# Building a minibinder against the ribonuclease VapC

The target is the ribonuclease VapC from Alphaproteobacteria.

Target sequence: MTAVLDASAALAVIFGEPGEARVRRAMNAGAAMSTVNLAEVVARLARIGRSRDEIARVRESLMAGLAFIDVDESVAVEAGLAIVVTRDHGLSLGDRICLMLAKARGVPVLTADGGMAAVADGLGVTVELIR

Starting binder sequence: NSSSSAANDGGIGYDTPEYKEAMNELKSLRLDIMSFIIIHGSNEELVKHFDLTKAVVYDKDVGYTKLRKAISKAKKFLKRITQ

The structures and the changes in binding described here all come from a structure prediction model; none of them was measured in a lab.

## 1. Y to P at position 58

In the Y58P variant, the predicted bond with the target is weaker than in the running best, which is still the starting design. Position 58 is in the binder's second helix. There the tyrosine's side chain hydrogen-bonds to target E60, to both its backbone and its side chain, and also packs against it. With proline, no dependable contact can be read from the model. Proline has no hydroxyl to offer and tends to disrupt helices, which probably explains the loss. The tyrosine stays.

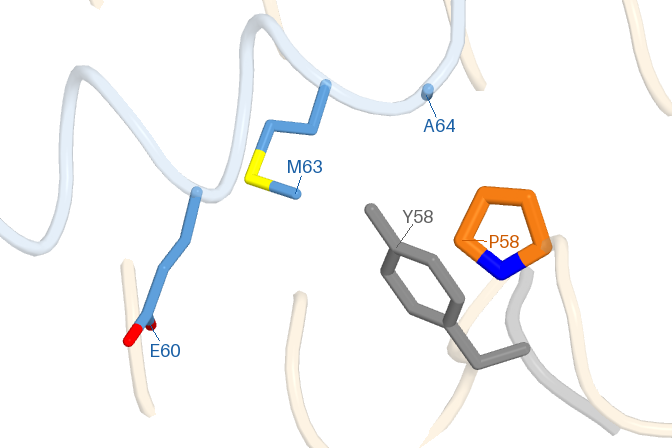
Y58P in close-up, with the old side chain in gray, the new one in orange and target residues E60, M63 and A64 in blue. Throughout, dashed lines are the polar contacts of just the one model drawn; the text goes by what most predictions agree on, which may be fewer bonds.

## 2. F to W at position 36

The binder bearing F36W is predicted to perform about like the running best, so the starting design carries on. Position 36 is in the first helix, but its side chain has no steady contact with the target, either as phenylalanine or as tryptophan. One large aromatic replaces another away from the interface, so it is unsurprising that the prediction hardly moves.

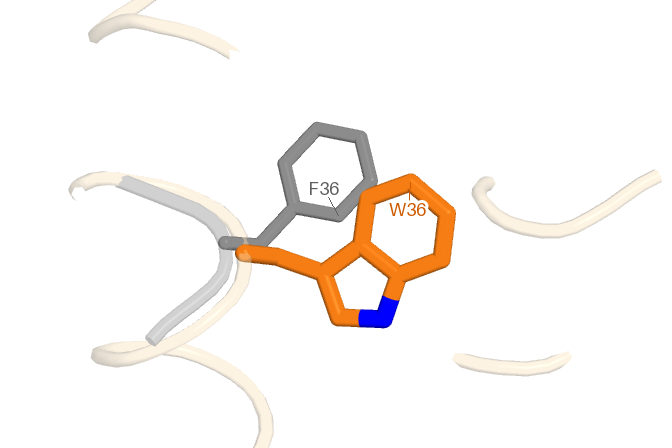
Close-up of F36W, where no target residue is close enough to be drawn.

## 3. L to I at position 31

The L31I variant is predicted to associate with the target about as readily as the running best, and the leucine is kept. This first-helix leucine packs against target V13, R24 and S61. Isoleucine keeps only R24. Elsewhere, binder N24 loses its packing on target N28, and binder S35 loses its hydrogen bond to the backbone of V13. The contacts alone would suggest a loss, so they don't explain the near tie. Perhaps it helps that the side chain is still greasy and of similar size.

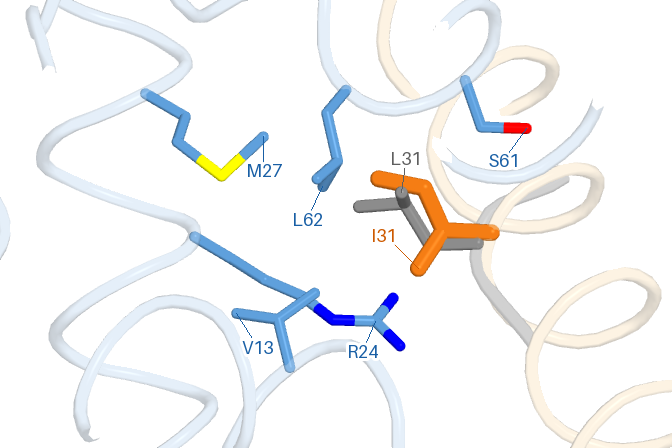
Close-up of L31I beside target residues V13, R24, M27, S61 and L62.

## 4. L to E at position 31

Adding L31E to the binder should make binding much weaker, according to the model. The position is the same as in the last step, and the running best still has leucine there, packed on target V13, R24 and S61. With glutamate, no reliable contact remains to describe. A negative charge is probably a poor replacement for a greasy side chain that sits partly against a valine, even with target R24 nearby. The leucine stays.

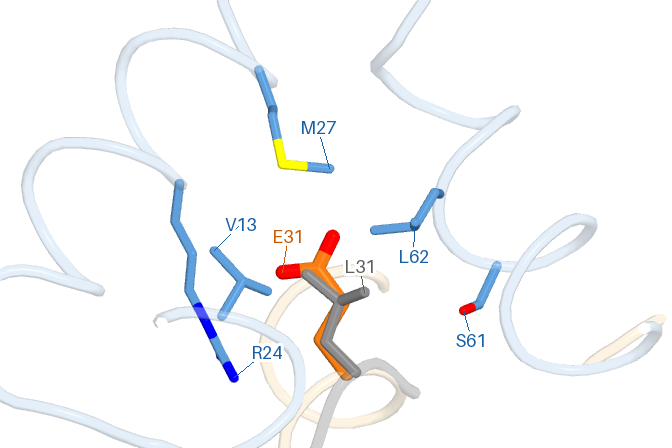
L31E laid onto the earlier design's pose, with target residues V13, R24, M27, S61 and L62.

## 5. S to V at position 35

The S35V variant — a drop; it is predicted to bind the target worse. Serine 35, on the first helix, uses its side chain to hydrogen-bond to the backbone of target V13 and I14. Valine is only slightly larger but has no hydroxyl, so it cannot make those bonds, and the model settles on no trustworthy arrangement for it. The lost polarity is the likely reason. The running best keeps its serine.

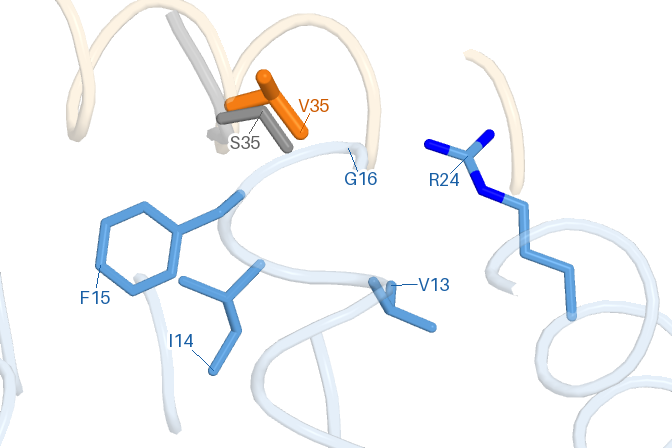
Close-up of S35V with target residues V13, I14, F15, G16 and R24.

## 6. N to Q at position 24

In terms of binding the target, N24Q presumably leaves the binder about on par with the running best, and the asparagine is retained. Position 24 is on the first helix, where the asparagine packs against target N28. Glutamine packs against the same residue. The two side chains carry the same amide group and differ by one carbon in length, a difference this spot seems to tolerate.

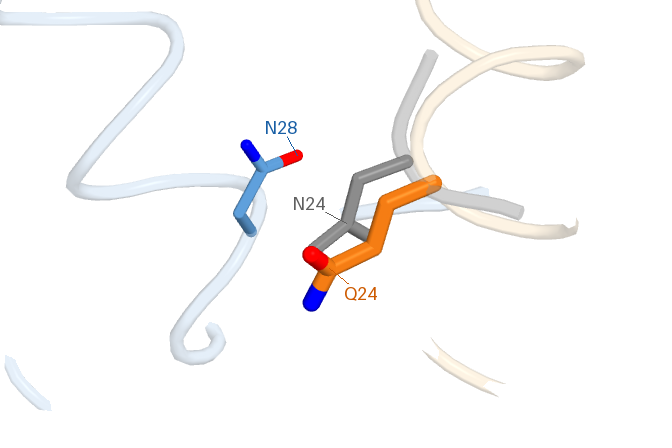
Close-up of N24Q next to target residue N28.

## 7. V to F at position 47

In the V47F variant, the bond with the target is predicted to be stronger than in the running best, so this design is carried forward. Position 47 is in the second helix, where valine packs only on target R57. The larger phenylalanine reaches D53 and E54 as well. Binder D51 also gains a salt bridge with R57, while binder I39 loses its backbone hydrogen bond to R50. The greater surface of the aromatic ring plausibly accounts for the added packing.

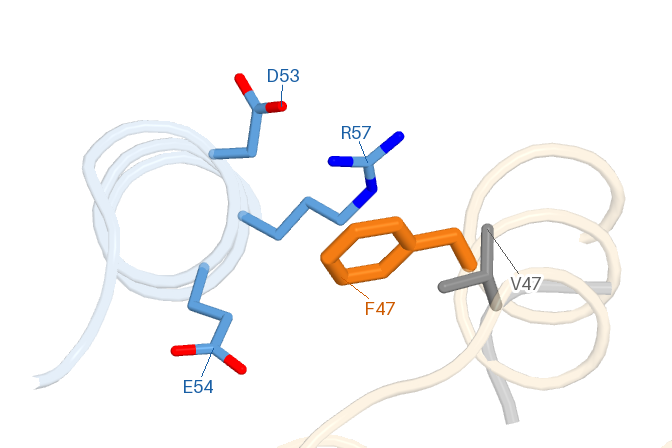
Close-up of V47F with target residues D53, E54 and R57.

## 8. M to L at position 34

The binder bearing M34L is predicted to underperform the running best by a wide margin. Methionine 34, on the first helix, packs against target I14, V58 and S61; leucine touches only V58. Binder L31 also loses its packing on S61. Both side chains are greasy, so polarity isn't the issue. Methionine's longer, unbranched chain may simply fill this spot better, although the lost contacts seem modest for so large a drop. The methionine stays.

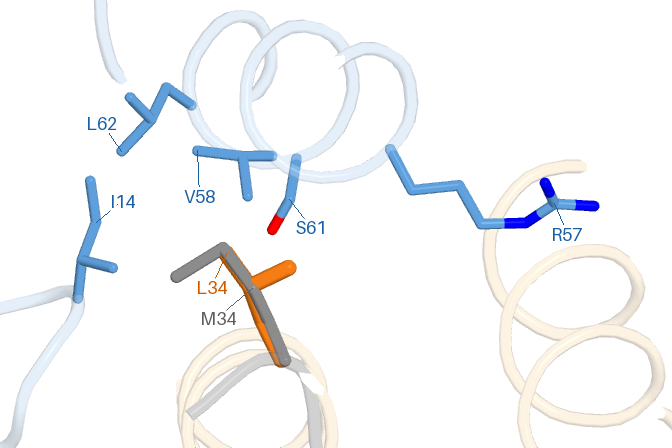
Close-up of M34L with target residues I14, R57, V58, S61 and L62.

## 9. F to Y at position 50

The F50Y variant is predicted to associate with the target less readily than the running best, so the phenylalanine stays for now. This second-helix residue packs on target R57 and S61. Tyrosine keeps that packing, extends it to E60, and adds side-chain hydrogen bonds to E60 and to the backbone of R57 and S61. On contacts alone it looks like an improvement, so they don't explain the result.

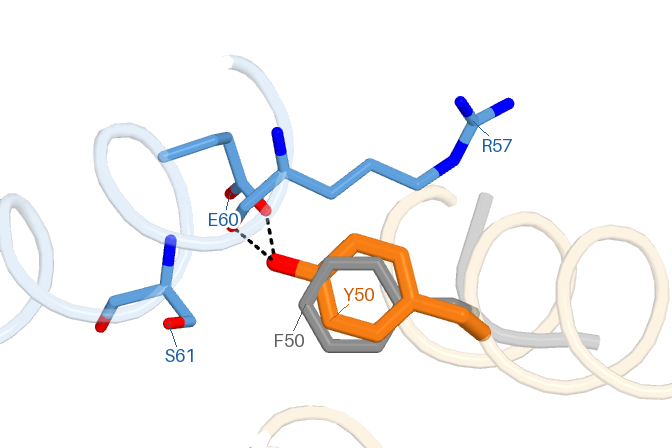
Close-up of F50Y with target residues R57, E60 and S61.

## 10. I to Y at position 37, I to D at 38 and G to K at 41

Adding I37Y, I38D and G41K together should make binding much weaker, by the model's estimate. In the running best, I38 is a first-helix anchor: it packs on target I14, F15, R50 and V58, and its backbone hydrogen-bonds to R50. Its neighbor I37 and the loop residue G41 make only slight contact with R50 and E54. None of the three replacements has a pose worth trusting. A charged aspartate among greasy target residues is a plausible culprit, but the swaps came together and can't be separated. All three are set aside.

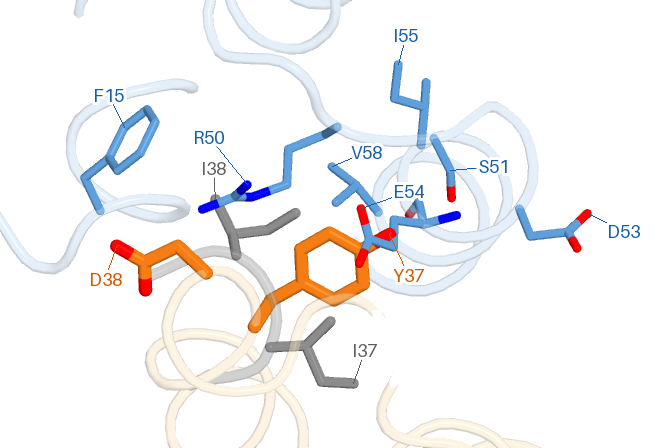
I37Y and I38D laid onto the earlier design's pose, with target residues including F15, R50, E54 and V58.

## 11. K to R at position 27, S to A at 35 and D to A at 51

The K27R, S35A and D51A variant — a drop; it is predicted to bind the target far worse. In the running best, K27 packs on target A64 and its side chain hydrogen-bonds to the backbone there, S35 hydrogen-bonds to the backbone of V13 and I14, and D51, on the second helix, forms a salt bridge with R57. None of these contacts can be read with confidence afterward. Alanine can replace neither a hydroxyl nor a charge, which may matter at 35 and 51, but the blame can't be divided among the three. The running best is unchanged.

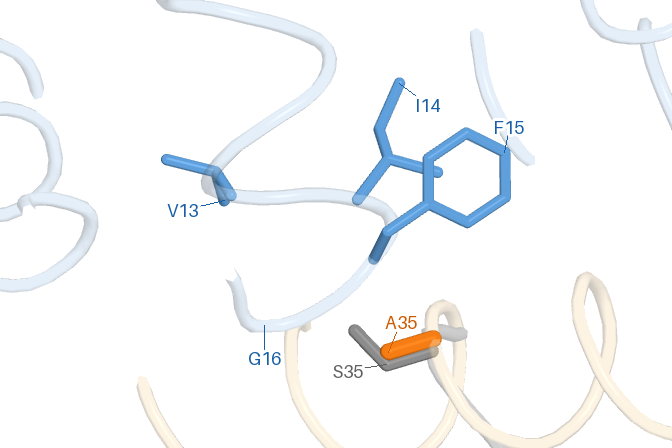
Close-up of S35A with target residues V13, I14, F15 and G16.

## 12. D to L at position 51

In terms of binding the target, D51L presumably makes the binder far inferior to the running best. This time position 51 is tested alone. Its aspartate pairs with the positive charge of target R57, and the leucine shows no dependable contact in its place. Leucine carries no charge and cannot form that salt bridge, which is the likely reason for the fall. The aspartate is kept.

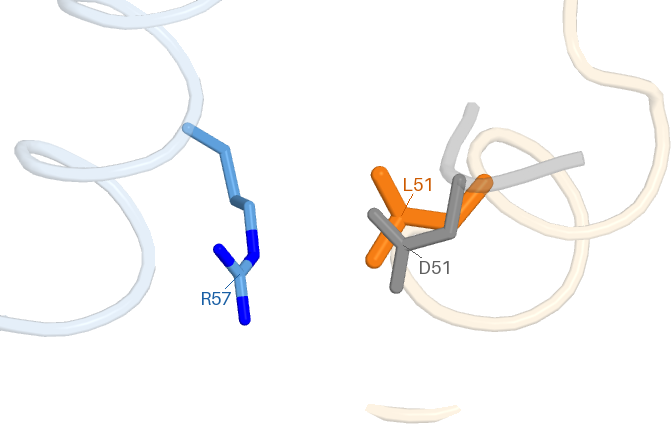
Close-up of D51L with target residue R57.

## 13. M to V at position 34, F to W at 47 and Y to I at 58

In the M34V, F47W and Y58I variant, the predicted bond with the target is weaker than in the running best. Valine 34 packs only on target V58, where methionine also reached I14 and S61. Tryptophan 47 keeps E54 and R57 but loses D53. Isoleucine 58 has no steady contact, whereas the tyrosine hydrogen-bonded to the backbone of E60 and A64 and packed on E60. The backbone hydrogen bond from binder S42 to E54 goes too, as does F50's packing on S61. Isoleucine's lack of a hydroxyl probably contributes, but no single swap can be blamed. None is kept.

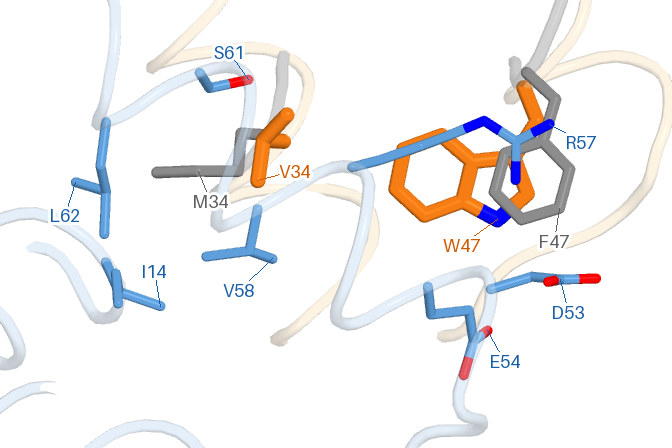
Close-up of M34V and F47W with target residues including I14, E54, R57, V58 and S61.

## 14. I to V at position 38, F to I at 47 and Y to K at 58

The binder bearing I38V, F47I and Y58K is predicted to underperform the running best, which remains in place. Valine 38 still packs on target I14 and F15 and keeps its backbone hydrogen bond to R50, but it trades packing on R50 and V58 for L45. Isoleucine 47 touches only R57. Lysine 58 forms a salt bridge with E60 in place of the tyrosine's hydrogen bonds and packing. That pairing of opposite charges evidently doesn't make up for the rest, though which swap costs most is unknown.

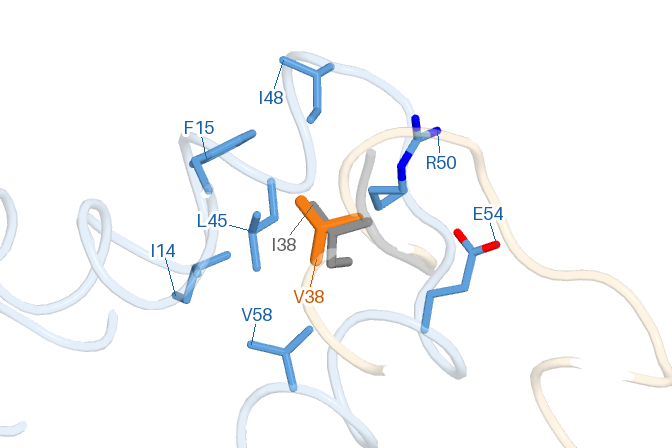
Close-up of I38V with target residues including I14, F15, L45, R50 and V58.

## 15. S to L at position 28

The S28L variant is predicted to associate with the target far less readily than the running best, so the serine stays. On the first helix, serine 28 hydrogen-bonds to target R24 through both its backbone and its side chain. With leucine, neither bond can be seen with any confidence. A greasy side chain can't replace the hydroxyl's bond to a charged arginine, which probably accounts for at least part of the loss.

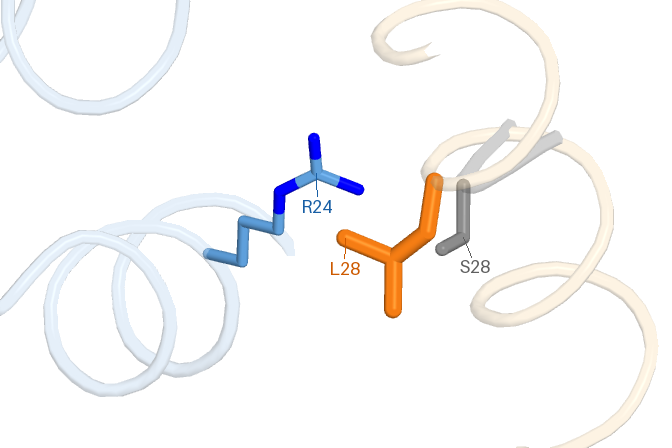
Close-up of S28L with target residue R24.

## 16. R to L at position 30, I to G at 37 and F to Y at 50

Adding R30L, I37G and F50Y together should make binding much tighter, the model suggests, and this design becomes the running best. On the first helix, arginine 30 gives up a salt bridge with target E60, and leucine packs on S61 instead. Position 37 has little contact either way. On the second helix, tyrosine 50 packs on R57 and its side chain hydrogen-bonds to E60 and to the backbone of R57 and S61. Binder Y58 also gains packing on A64. The tyrosine's hydroxyl may help here, yet F50Y alone was predicted to be worse, so the gain belongs to the combination.

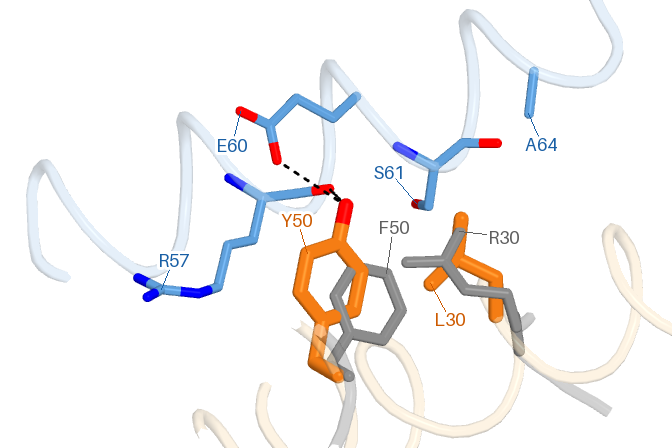
Close-up of R30L and F50Y with target residues R57, E60, S61 and A64.

## 17. F to V at position 47

The F47V variant — a keeper; it is predicted to bind the target better, and it becomes the running best. This returns position 47 to its original residue. Phenylalanine packed on target D53, E54 and R57, while valine only grazes R57, and D51 loses its salt bridge with R57. Binder S42 exchanges its side-chain hydrogen bond and packing on E54 for a hydrogen bond to R57, and I38 now packs on E54. The contacts are too mixed to explain the gain. The smaller side chain may suit the new surroundings better.

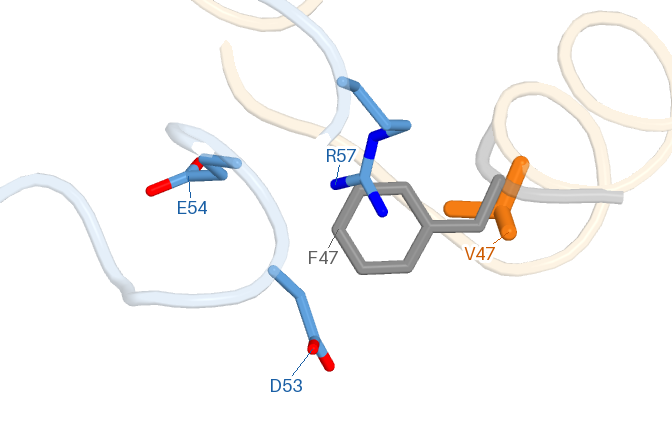
Close-up of F47V with target residues D53, E54 and R57.

## 18. L to S at position 30

In terms of binding the target, L30S presumably makes the binder far inferior to the running best, so the leucine remains. Leucine 30 packs on target S61, and the smaller serine barely reaches it. Binder L31 loses its packing on L62, and Y50's hydrogen bond to S61 moves from the backbone to the side chain. Serine offers less greasy surface, which probably weakens the packing here.

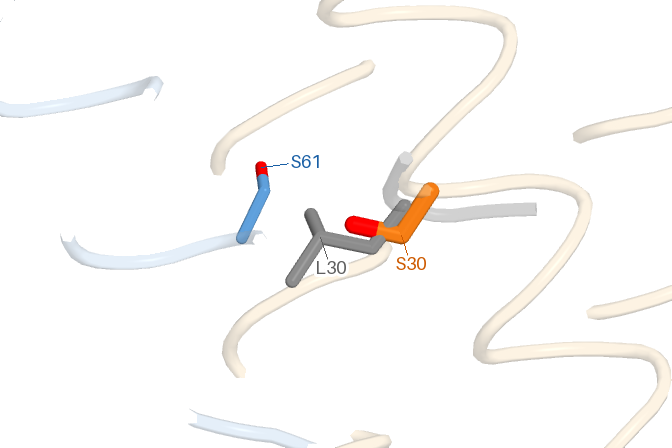
Close-up of L30S with target residue S61.

## 19. I to R at position 38

In the I38R variant, the predicted bond with the target is far weaker than in the running best, and the isoleucine is kept. Isoleucine 38 packs on target I14, F15, R50, E54 and V58, with a backbone hydrogen bond to R50. No reliable pose survives with arginine. A long, positively charged side chain is probably a poor fit among greasy residues and beside another arginine, even with E54 nearby.

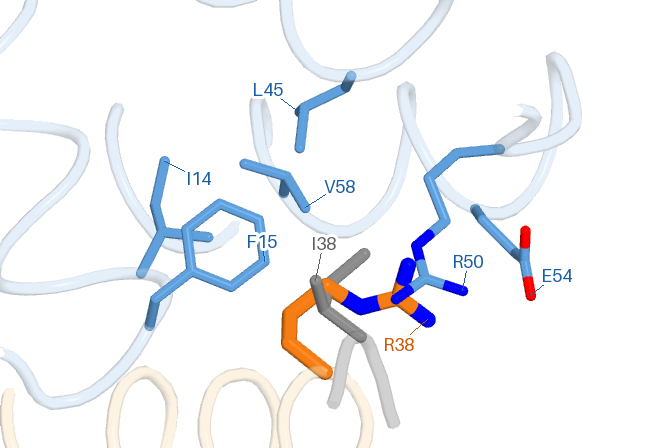
Close-up of I38R with target residues I14, F15, L45, R50, E54 and V58.

The best design overall is therefore the one from step 17. It differs from the start by R30L, I37G and F50Y, and is predicted to bind far better.

Final binder sequence: NSSSSAANDGGIGYDTPEYKEAMNELKSLLLDIMSFGIIHGSNEELVKHYDLTKAVVYDKDVGYTKLRKAISKAKKFLKRITQ

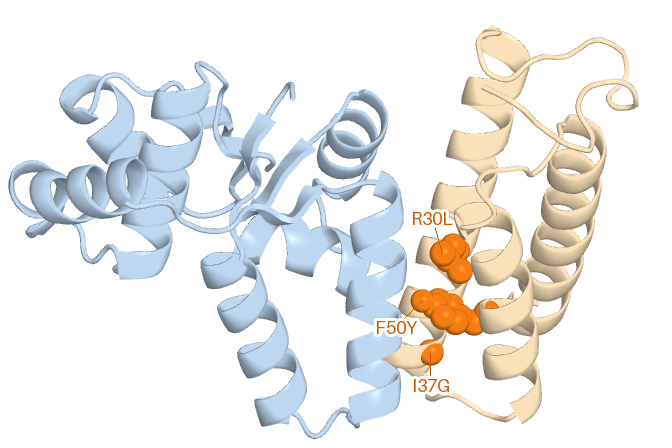
The whole final complex, with the target in pale blue, the binder in pale orange and the side chains that differ from the start as orange spheres.

## What this target wants from a binder

The predictions favor a first helix with a greasy face. Position 38 wants isoleucine: arginine is strongly disfavored there, and the combinations containing aspartate or valine also fared worse. Position 31 accepts leucine or isoleucine but not glutamate. Position 34 favors methionine, since leucine alone cost a great deal and valine did no better in company. Once leucine is at position 30, serine is a poor substitute.

Between these greasy contacts, small polar side chains matter. The predictions favor serine at 28, near target R24, and at 35, where its hydroxyl reaches the target's backbone.

On the second helix, tyrosine is favored at 58. Proline is disfavored there, and isoleucine and lysine appeared only in combinations that lost. Tyrosine at 50 depends on its surroundings: it was worse alone but part of a much better combination, whose credit can't be divided. Position 47 depends on context too, with phenylalanine favored early and valine later. Leucine at 51 was costly while phenylalanine sat at 47, but the final design does without the salt bridge from D51, so how much that charge still matters is uncertain.

Positions 24 and 36 tolerated close relatives of their original residues in the starting design. What the predictions most clearly advise against is putting a charge at 31 or 38, or removing the hydroxyl at 28 or 35. They also caution that a swap judged in one design may need judging again in the next.